# Shaping a Minibinder Against a MerR Family Regulator

The target is a transcriptional regulator of the MerR family from Phyllobacteriaceae, and the sequence used here may be just one domain of it. The site lies mostly between target residues 71 and 131, a stretch of helices and connecting loops with both hydrophobic and charged side chains.

Target sequence: MDADIARVTSGTPVRRTAPKQLSYIRIGELAREFDVTLRTLRFYEDKGLLRPKRKGLTRLYSEKDRERLRIILRGRKIGFPLRDMKQILDLYGSTTVSAPQVRTFLQKAKKQMDWLEQQHKEIEEAAKELSDMVRDLRNRLGHDKPAFARQVTASN

The binder has 90 residues, with two helices and an aspartate-rich tail, and it begins without a reliably predicted position on the target.

Starting binder: QFSLERFLFRLKLKETRRLFDEMFRELDGMEEELEELEEESEGDDDDVVPFAELFPSIANSFYYFFDEFSDNTGFFFDDDDDDDDDDDDD

A model of the two together, with the target as the first chain:
């Protein structure tokens, strides 16, 4: 207990639950489970993001490989560059990490969130501009009382 | 039906703005927790933080944020993985 808190946890990184060795799957099953292409999985392996075991020419993916893929797909959804994904996987793959590693992750996450917020603002502005153009066109055509358009324009 | 769809779209955009506010607040909270842990540690050794145990809520929040953001905006980053898997980001 005290050793786990005071320093790098050098105790055995034994998984707290028994491993499921019967869960190895092949690349085709992994691709179907996560709805990705075979090419994508090979690409992640080439980048060192996935490291399946090899039995001859066959790739075998464990539960740990599934968890890594899950993390990769989450990070890609928010637009993290692949080089950042290696650092993220190291964070999630360790039970203990250094404070500088966590700080670097927070900086990258915040930068990505800023970018996403800017995209959202541009979508909102475009949607408002289009709504205004449609309202102006309706007024010029003399059609009165678009109830939905009145609700939107009255609040802005 | 047309009017309802436009109203729901605008509501989704407003909800997405709320999600950003919540996520930034969680990131700021993680920074505060990290600073507190660093103050408890000696400064000269590698300070080790049990990341998965310390921030389990932030991992869940990223998960829910990304699902709602994609649903609300139709914005999907996975399009890059379907067409071209070449590494030319850098």
């Amino acid at each position: 207990m005290d050793a786990d808190i005071a320093r790098v946890t050098s105790g055995t990184p034994v998984r707290r639950t028994a491993p499921k060795q019967l869960s190895y799957i092949r690349i085709g099953e992994l691709a179907r489970e996560f709805d990705v292409t075979l090419r994508t999985l090979r690409f992640y392996e080439d980048k060192g993001l996935l490291r399946p075991k090899r039995k001859g020419l066959t790739r075998l993916y464990s539960e740990k490989d599934r968890e890594r893929l899950r993390i990769i797909l989450r990070g890609r959804k928010i637009g993290f560059p692949l080089r950042d994904m290696k650092q993220i996987l190291d964070l999630y793959g360790s039970t203990t990490v250094s404070a500088p590693q966590v700080r670097t992750f927070l900086q990258k996450a915040k930068k990505q969130m800023d970018w996403l917020e800017q995209q959202h603002k541009e979508i909102e502005e475009a949607a408002k501009e289009l709504s205004d153009m449609v309202r102006d066109l309706r007024n010029r055509l003399g059609h009165d009382k678009p109830a939905f358009a009145r609700q939107v324009t009255a609040s802005n | 039906q047309f009017s309802l769809e436009r109203f729901l779209f605008r509501l989704k955009l407003k909800e997405t703005r709320r999600l950003f506010d919540e996520m930034f607040r969680e990131l700021d909270g993680m920074e505060e927790e990290l600073e507190e842990l660093e103050e408890e540690s000696e400064g000269d050794d590698d300070d080790v933080v049990p990341f998965a145990e310390l921030f389990p809520s932030i991992a869940n929040s990223f998960y829910y944020f990304f699902d709602e953001f994609s649903d609300n905006t139709g914005f999907f980053f996975d399009d890059d993985d379907d067409d071209d898997d070449d590494d030319d980001d850098d």

All structures and effects on binding here are model predictions, and experiments might show something different. Every change is made to the binder, and each mutant is built from and compared with the working design, the best one so far.

## The tail and the second helix

What happens with D89W, which puts a large aromatic ring near the end of the acidic tail? It is predicted to be neutral. Neither the aspartate version nor the tryptophan version settles convincingly on the target, so there are no contacts to compare. The starting sequence remains the working design.

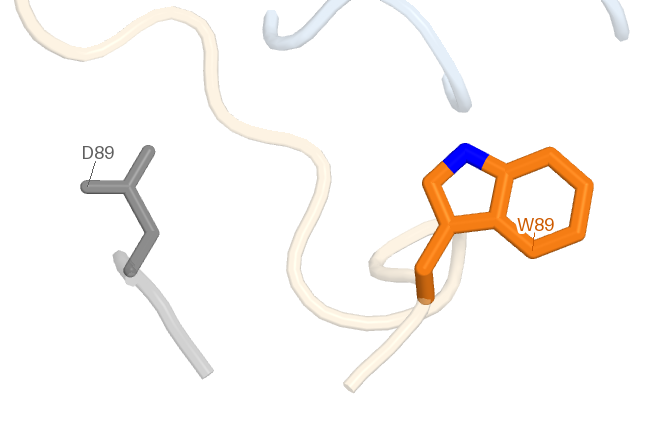
D89W, with the old binder laid onto the new pose and no target residue near enough to draw; close-ups show old side chains in gray, new ones in orange and target residues in blue. Dashes in these pictures mark polar contacts in a single prediction; some don't hold up in repeat predictions, and the text doesn't count them.

What about Y63F in the second helix together with D81Y in the tail? The pair is expected to enhance affinity greatly. The binder now takes up a defined position, with its F63 against target R74, G75, F80 and F105, and its Y81 against target R76. Losing a hydroxyl may suit position 63 to this largely nonpolar pocket, while a tyrosine ring can lie along an arginine. Because the changes arrive together, neither can take the credit alone. Both are carried into the working design.

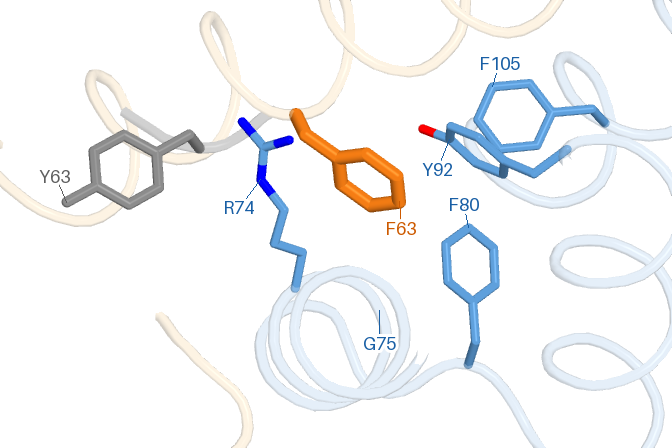
Y63F among target R74, G75, F80, Y92 and F105.

Does V48K, a positive charge in the loop between the helices, make a difference? Its predicted effect is neutral. Neither valine nor lysine keeps in touch with the target, and although binder A52 gains a contact with target T96, the working design stays as it is.

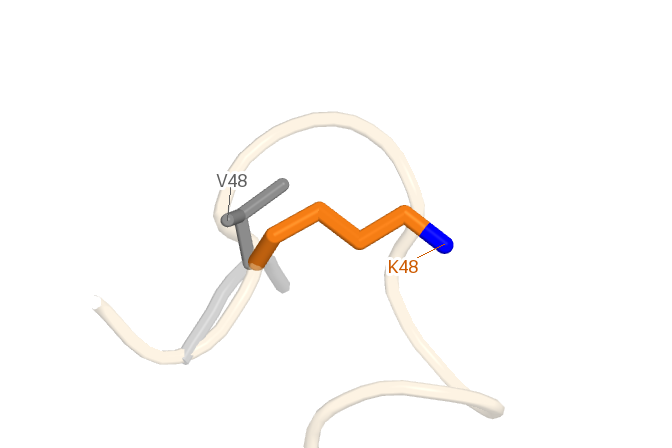
V48K, with no target residue close enough to be shown.

How does the binder respond to F51G at the start of the second helix, along with D87G in the tail? This mutant is computed to be highly unfavorable. Binder F51 rests on target V97, S98, A99 and V102, whereas glycine only grazes V97. Position 87 has no lasting contact in either form. The missing ring is the likelier cause, perhaps compounded by glycine's poor support for a helix, though the pairing leaves this unproven.

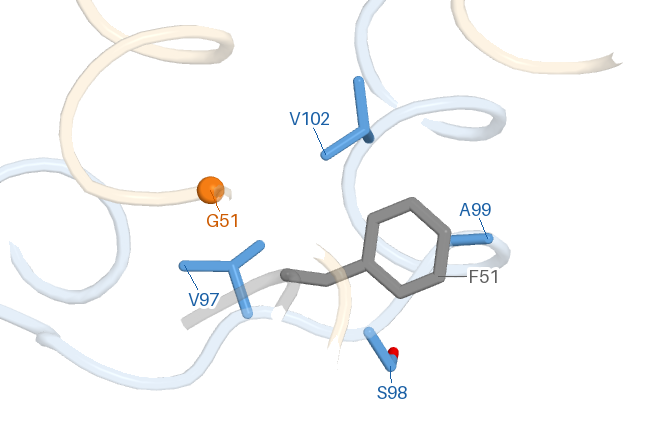
F51G beside target V97, S98, A99 and V102.

What if F66Y in the second helix is combined with D78V in the tail? Together they are expected to reduce affinity sharply. Binder F66 sits among target K77, I78, M113 and L116. Tyrosine adds a hydrogen bond to the backbone of target K77 but loses M113, as does binder F69. Position 78 of the binder holds no contact before or after. A new hydrogen bond, then, does not guarantee a better prediction.

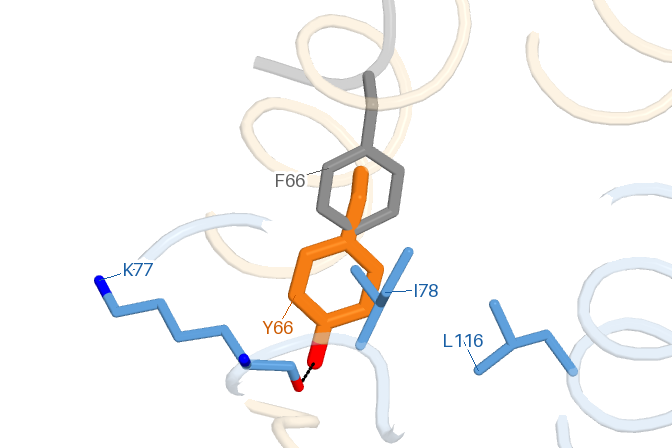
F66Y with target K77, I78 and L116, the old binder laid onto the new pose.

## The two helical faces

In the first helix, what does the charge reversal R6E do? Predicted affinity is essentially unchanged. Binder R6 lies near the like charge of target R138, and glutamate removes that proximity without finding a partner. The apparent repulsion probably costs little at this edge of the interface, and R6 stays.

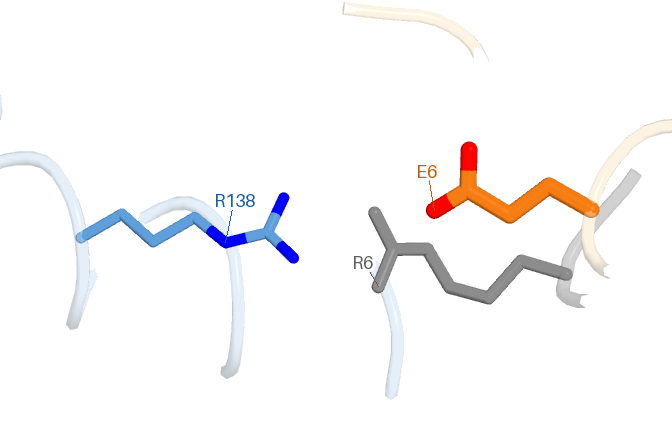
R6E near target R138.

Further along that helix, how do L13D and T16A fare? They are predicted to be strongly deleterious, and the complex no longer has a dependable arrangement. In the working design, binder L13 touches target E124 and makes a backbone hydrogen bond to H120, which binder T16 also contacts. Aspartate would bring a negative charge toward target E124, and alanine would offer less surface to H120. Either or both could be responsible.

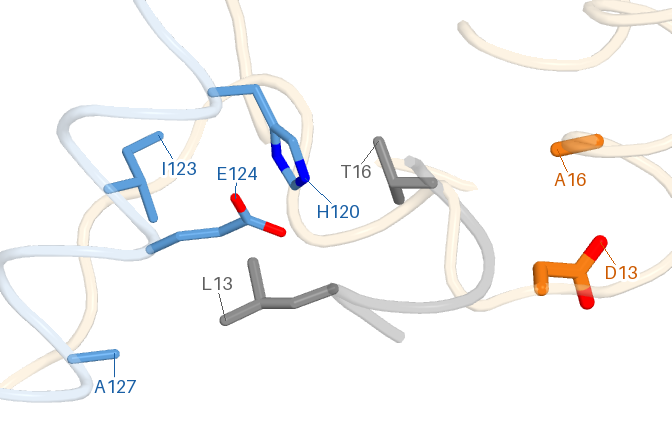
L13D and T16A with target H120, I123, E124 and A127, the mutant laid onto the earlier design's pose.

Can aliphatic side chains stand in for rings, with F24V in the first helix and F66I in the second? The combination is computed to be unfavorable. Binder F24 spans target K110, M113, D114 and E117, but valine only brushes M113. Isoleucine at 66 keeps target I78 and picks up R74, while giving up K77, M113 and L116. These shorter, branched residues seem to lack the reach of phenylalanine, although their separate costs are unknown.

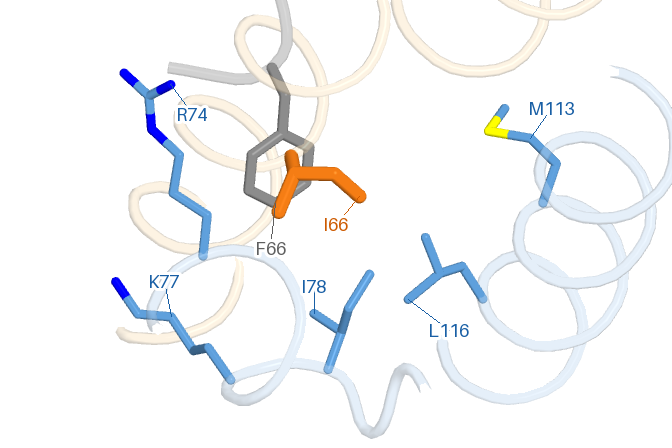
F66I among target R74, K77, I78, M113 and L116.

What follows from two threonines, A52T and F55T, early in the second helix? A large drop in affinity is predicted, and the binder's placement becomes uncertain. Binder A52 normally meets target T95 and V97, while F55 nestles among target L91, Y92, V102 and F105. Threonine is bulkier than alanine, much smaller than phenylalanine and less suited to a helix than either, so it may fit poorly at both positions.

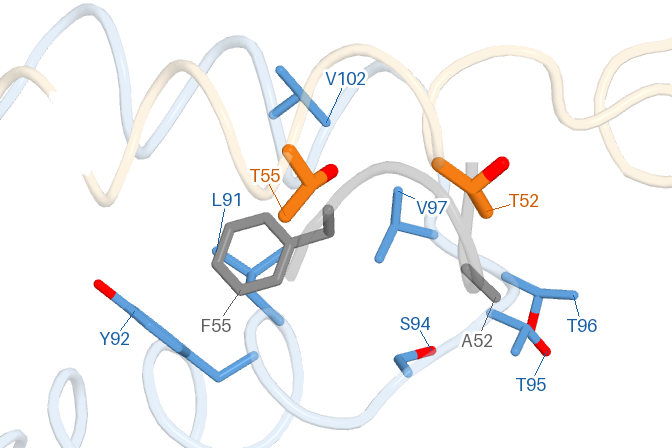
A52T and F55T with target L91, Y92, S94, T95, T96, V97 and V102.

And F55M alone, which keeps that position hydrophobic? It is computed to be very unfavorable. Methionine still reaches target L91 and F105 but loses Y92 and V102, and contacts from the first helix to target A109 and K110 also go. The pocket appears to need the breadth of a ring, which neither methionine nor threonine supplies.

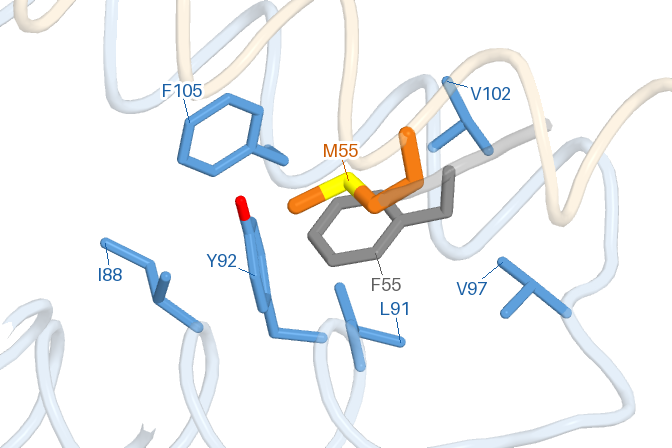
F55M among target I88, L91, Y92, V97, V102 and F105.

Back in the first helix, what comes of pairing L13D with M30F? This mutant is expected to reduce affinity. Aspartate at 13 loses the contacts with target H120 and E124, while phenylalanine at 30 touches target L106 just as methionine does. Both mutants containing L13D have a lower predicted affinity, which casts suspicion on the aspartate, but each includes a second change.

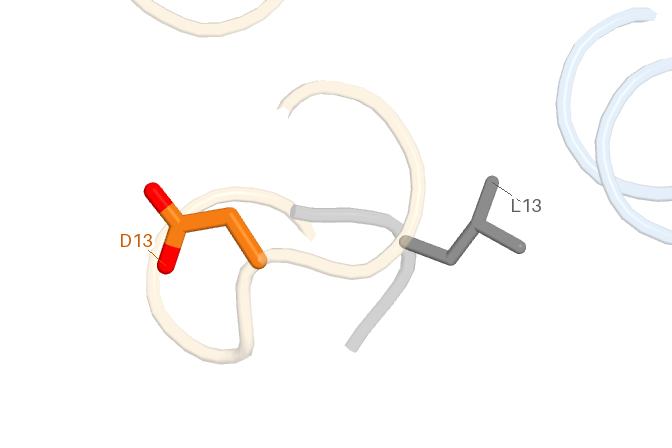
L13D, with the old binder laid onto the new pose and no target residue within drawing range.

## The loops and the helices beside them

Just beyond the second helix, what does a hydroxyl do in F75Y? The change is predicted to be beneficial. Binder F75 lies against target H120 and I123. Tyrosine keeps H120, forms a hydrogen bond with it and trades I123 for L116, while binder F63 gains target I78. The likely advantage is that the ring still covers the surface while the added polar group has a partner. Y75 joins the working design.

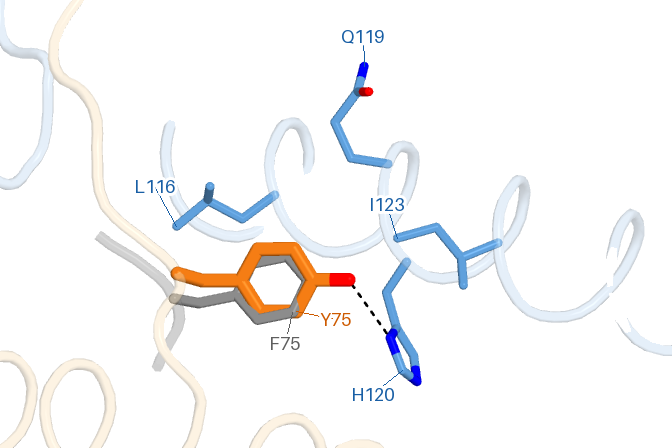
F75Y beside target L116, Q119, H120 and I123.

What happens when the middle of the second helix is enlarged by A59L? The computed effect is strongly unfavorable. Alanine touches target Y92 and F105, and leucine adds I71 and I88. However, binder N60 loses its hydrogen bond to target Y92, and the first helix loses contacts with target L106 and A109. The larger side chain may wedge the binder out of its close fit.

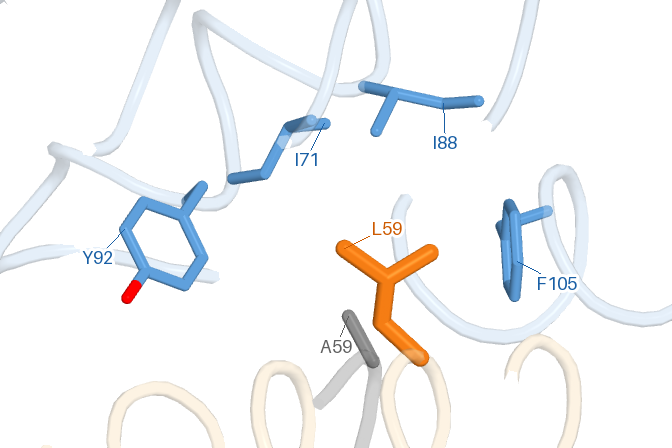
A59L among target I71, I88, Y92 and F105.

Does D90P, at the very last residue, matter? It is predicted to be neutral, and neither side chain engages the target. The salt bridge with target R76 passes from binder D83 to D79, suggesting that the tail's aspartates can substitute for one another. The change is not kept.

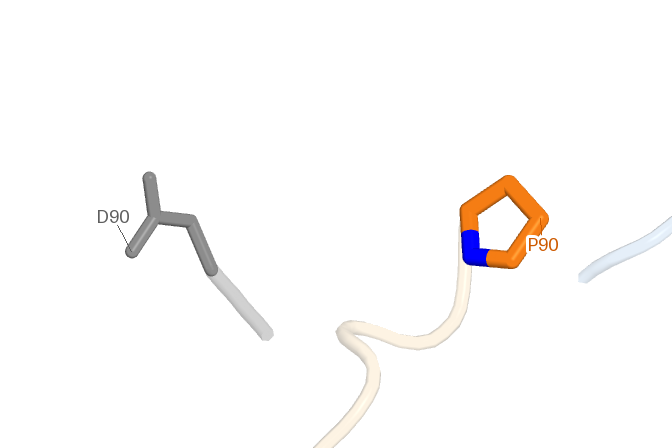
D90P, with the old binder laid onto the new pose and no target residue near enough to appear.

What about Q1W at the opposite end, together with L27F in the first helix? The pair is expected to reduce affinity substantially. Position 1 stays clear of the target in both forms. Binder L27 fits against target A109 and K110, whereas phenylalanine leaves A109 and touches L106, K110 and M113. Binder F20 and E31 lose their own contacts with target M113 and L106, respectively. The ring may be crowding its neighbors, though it is not tested alone.

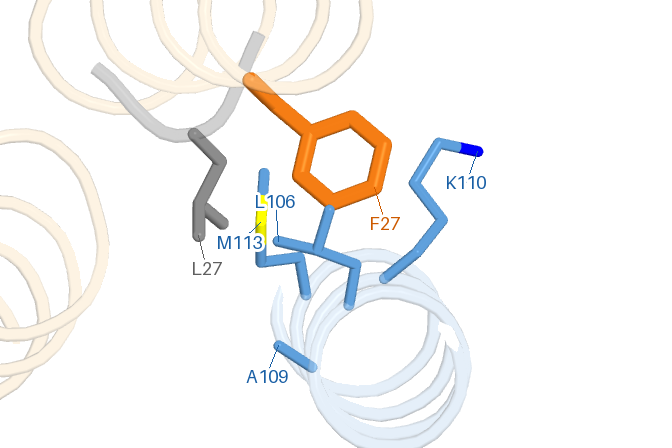
L27F with target L106, A109, K110 and M113.

How does F66Y behave by itself, in the current working design? It is predicted to be severely deleterious. Tyrosine keeps target K77, I78 and L116 but again loses M113, this time with no hydrogen bond. The binder shifts, and its R17 loses a salt bridge to target E117. Every replacement tried at 66 gives up target M113, which suggests that this pocket is matched to an unadorned phenyl ring.

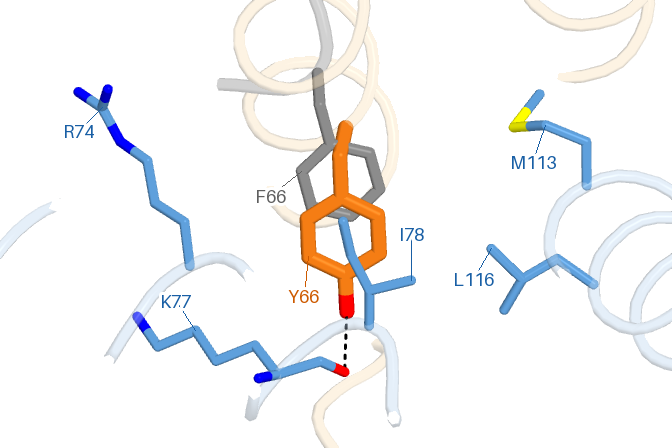
F66Y among target R74, K77, I78, M113 and L116.

What results when A59L is accompanied by D87G in the tail? The mutant is computed to be highly unfavorable, much like A59L alone. Leucine adds target I88 to Y92 and F105, but the first helix again loses contacts with target L106 and A109. Position 87 remains unengaged, so bulk at 59 is the simplest explanation.

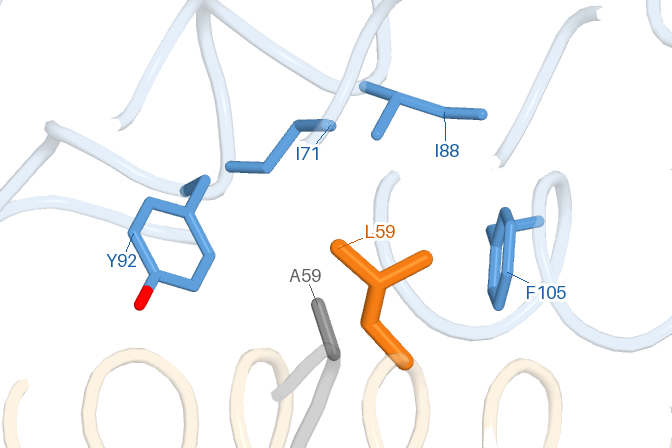
A59L beside target I71, I88, Y92 and F105.

What does N60V, a polar-to-nonpolar change next door, do? It is expected to reduce affinity steeply. Binder N60 both leans on target Y92 and hydrogen-bonds to it, while valine cannot make that bond and hardly reaches the ring. Binder D67 also loses its salt bridge with target K77. The amide probably helps hold the second helix in place.

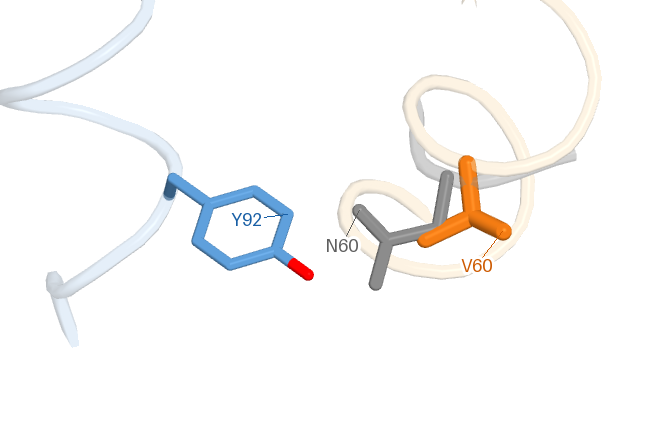
N60V next to target Y92.

## The assembled interface

The best design overall carries Y63F, D81Y and F75Y. It has a confidently modelled interface and is predicted to bind far better than the starting sequence.

Final binder: QFSLERFLFRLKLKETRRLFDEMFRELDGMEEELEELEEESEGDDDDVVPFAELFPSIANSFFYFFDEFSDNTGYFFDDDYDDDDDDDDD

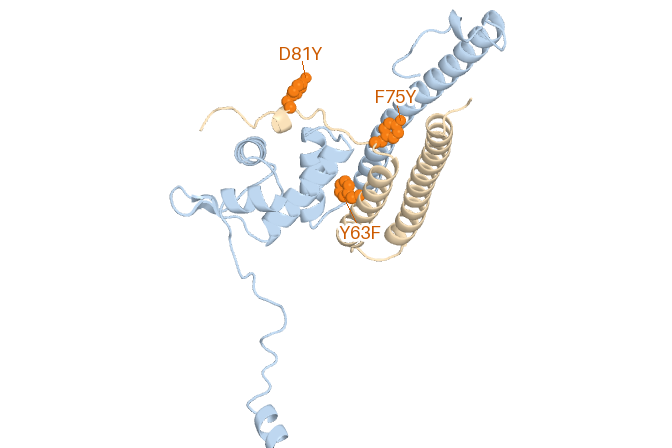
The whole final complex, with the target in pale blue, the binder in pale orange and side chains that differ from the start as orange spheres.

What does this target want from a binder? The predictions favor a row of phenylalanines along the binder's second helix. F55 fills the pocket by target L91, Y92, V102 and F105, and F66 the one by target I78, M113 and L116, and single changes support both. Binder F51 and F63 look important too, though the evidence comes from paired changes. Among these rings, the models prefer a small alanine at 59 and a hydrogen-bonding asparagine at 60. In the following loop they prefer tyrosine at 75, where target H120 offers a polar partner.

On the first helix, paired changes favor keeping binder L13, T16, F24 and L27. Modelled salt bridges border the hydrophobic contacts, including binder R17 with target E117 and E124, and binder D67 with target R74 and K77, although these residues are not varied.

The predictions argue against shrinking the interface rings, adding a hydroxyl at binder position 66, enlarging 59 or removing the amide at 60, and more tentatively against an acid at 13 or a ring at 27. They show little to gain from the changes tried at binder positions 6, 48, 89 and 90.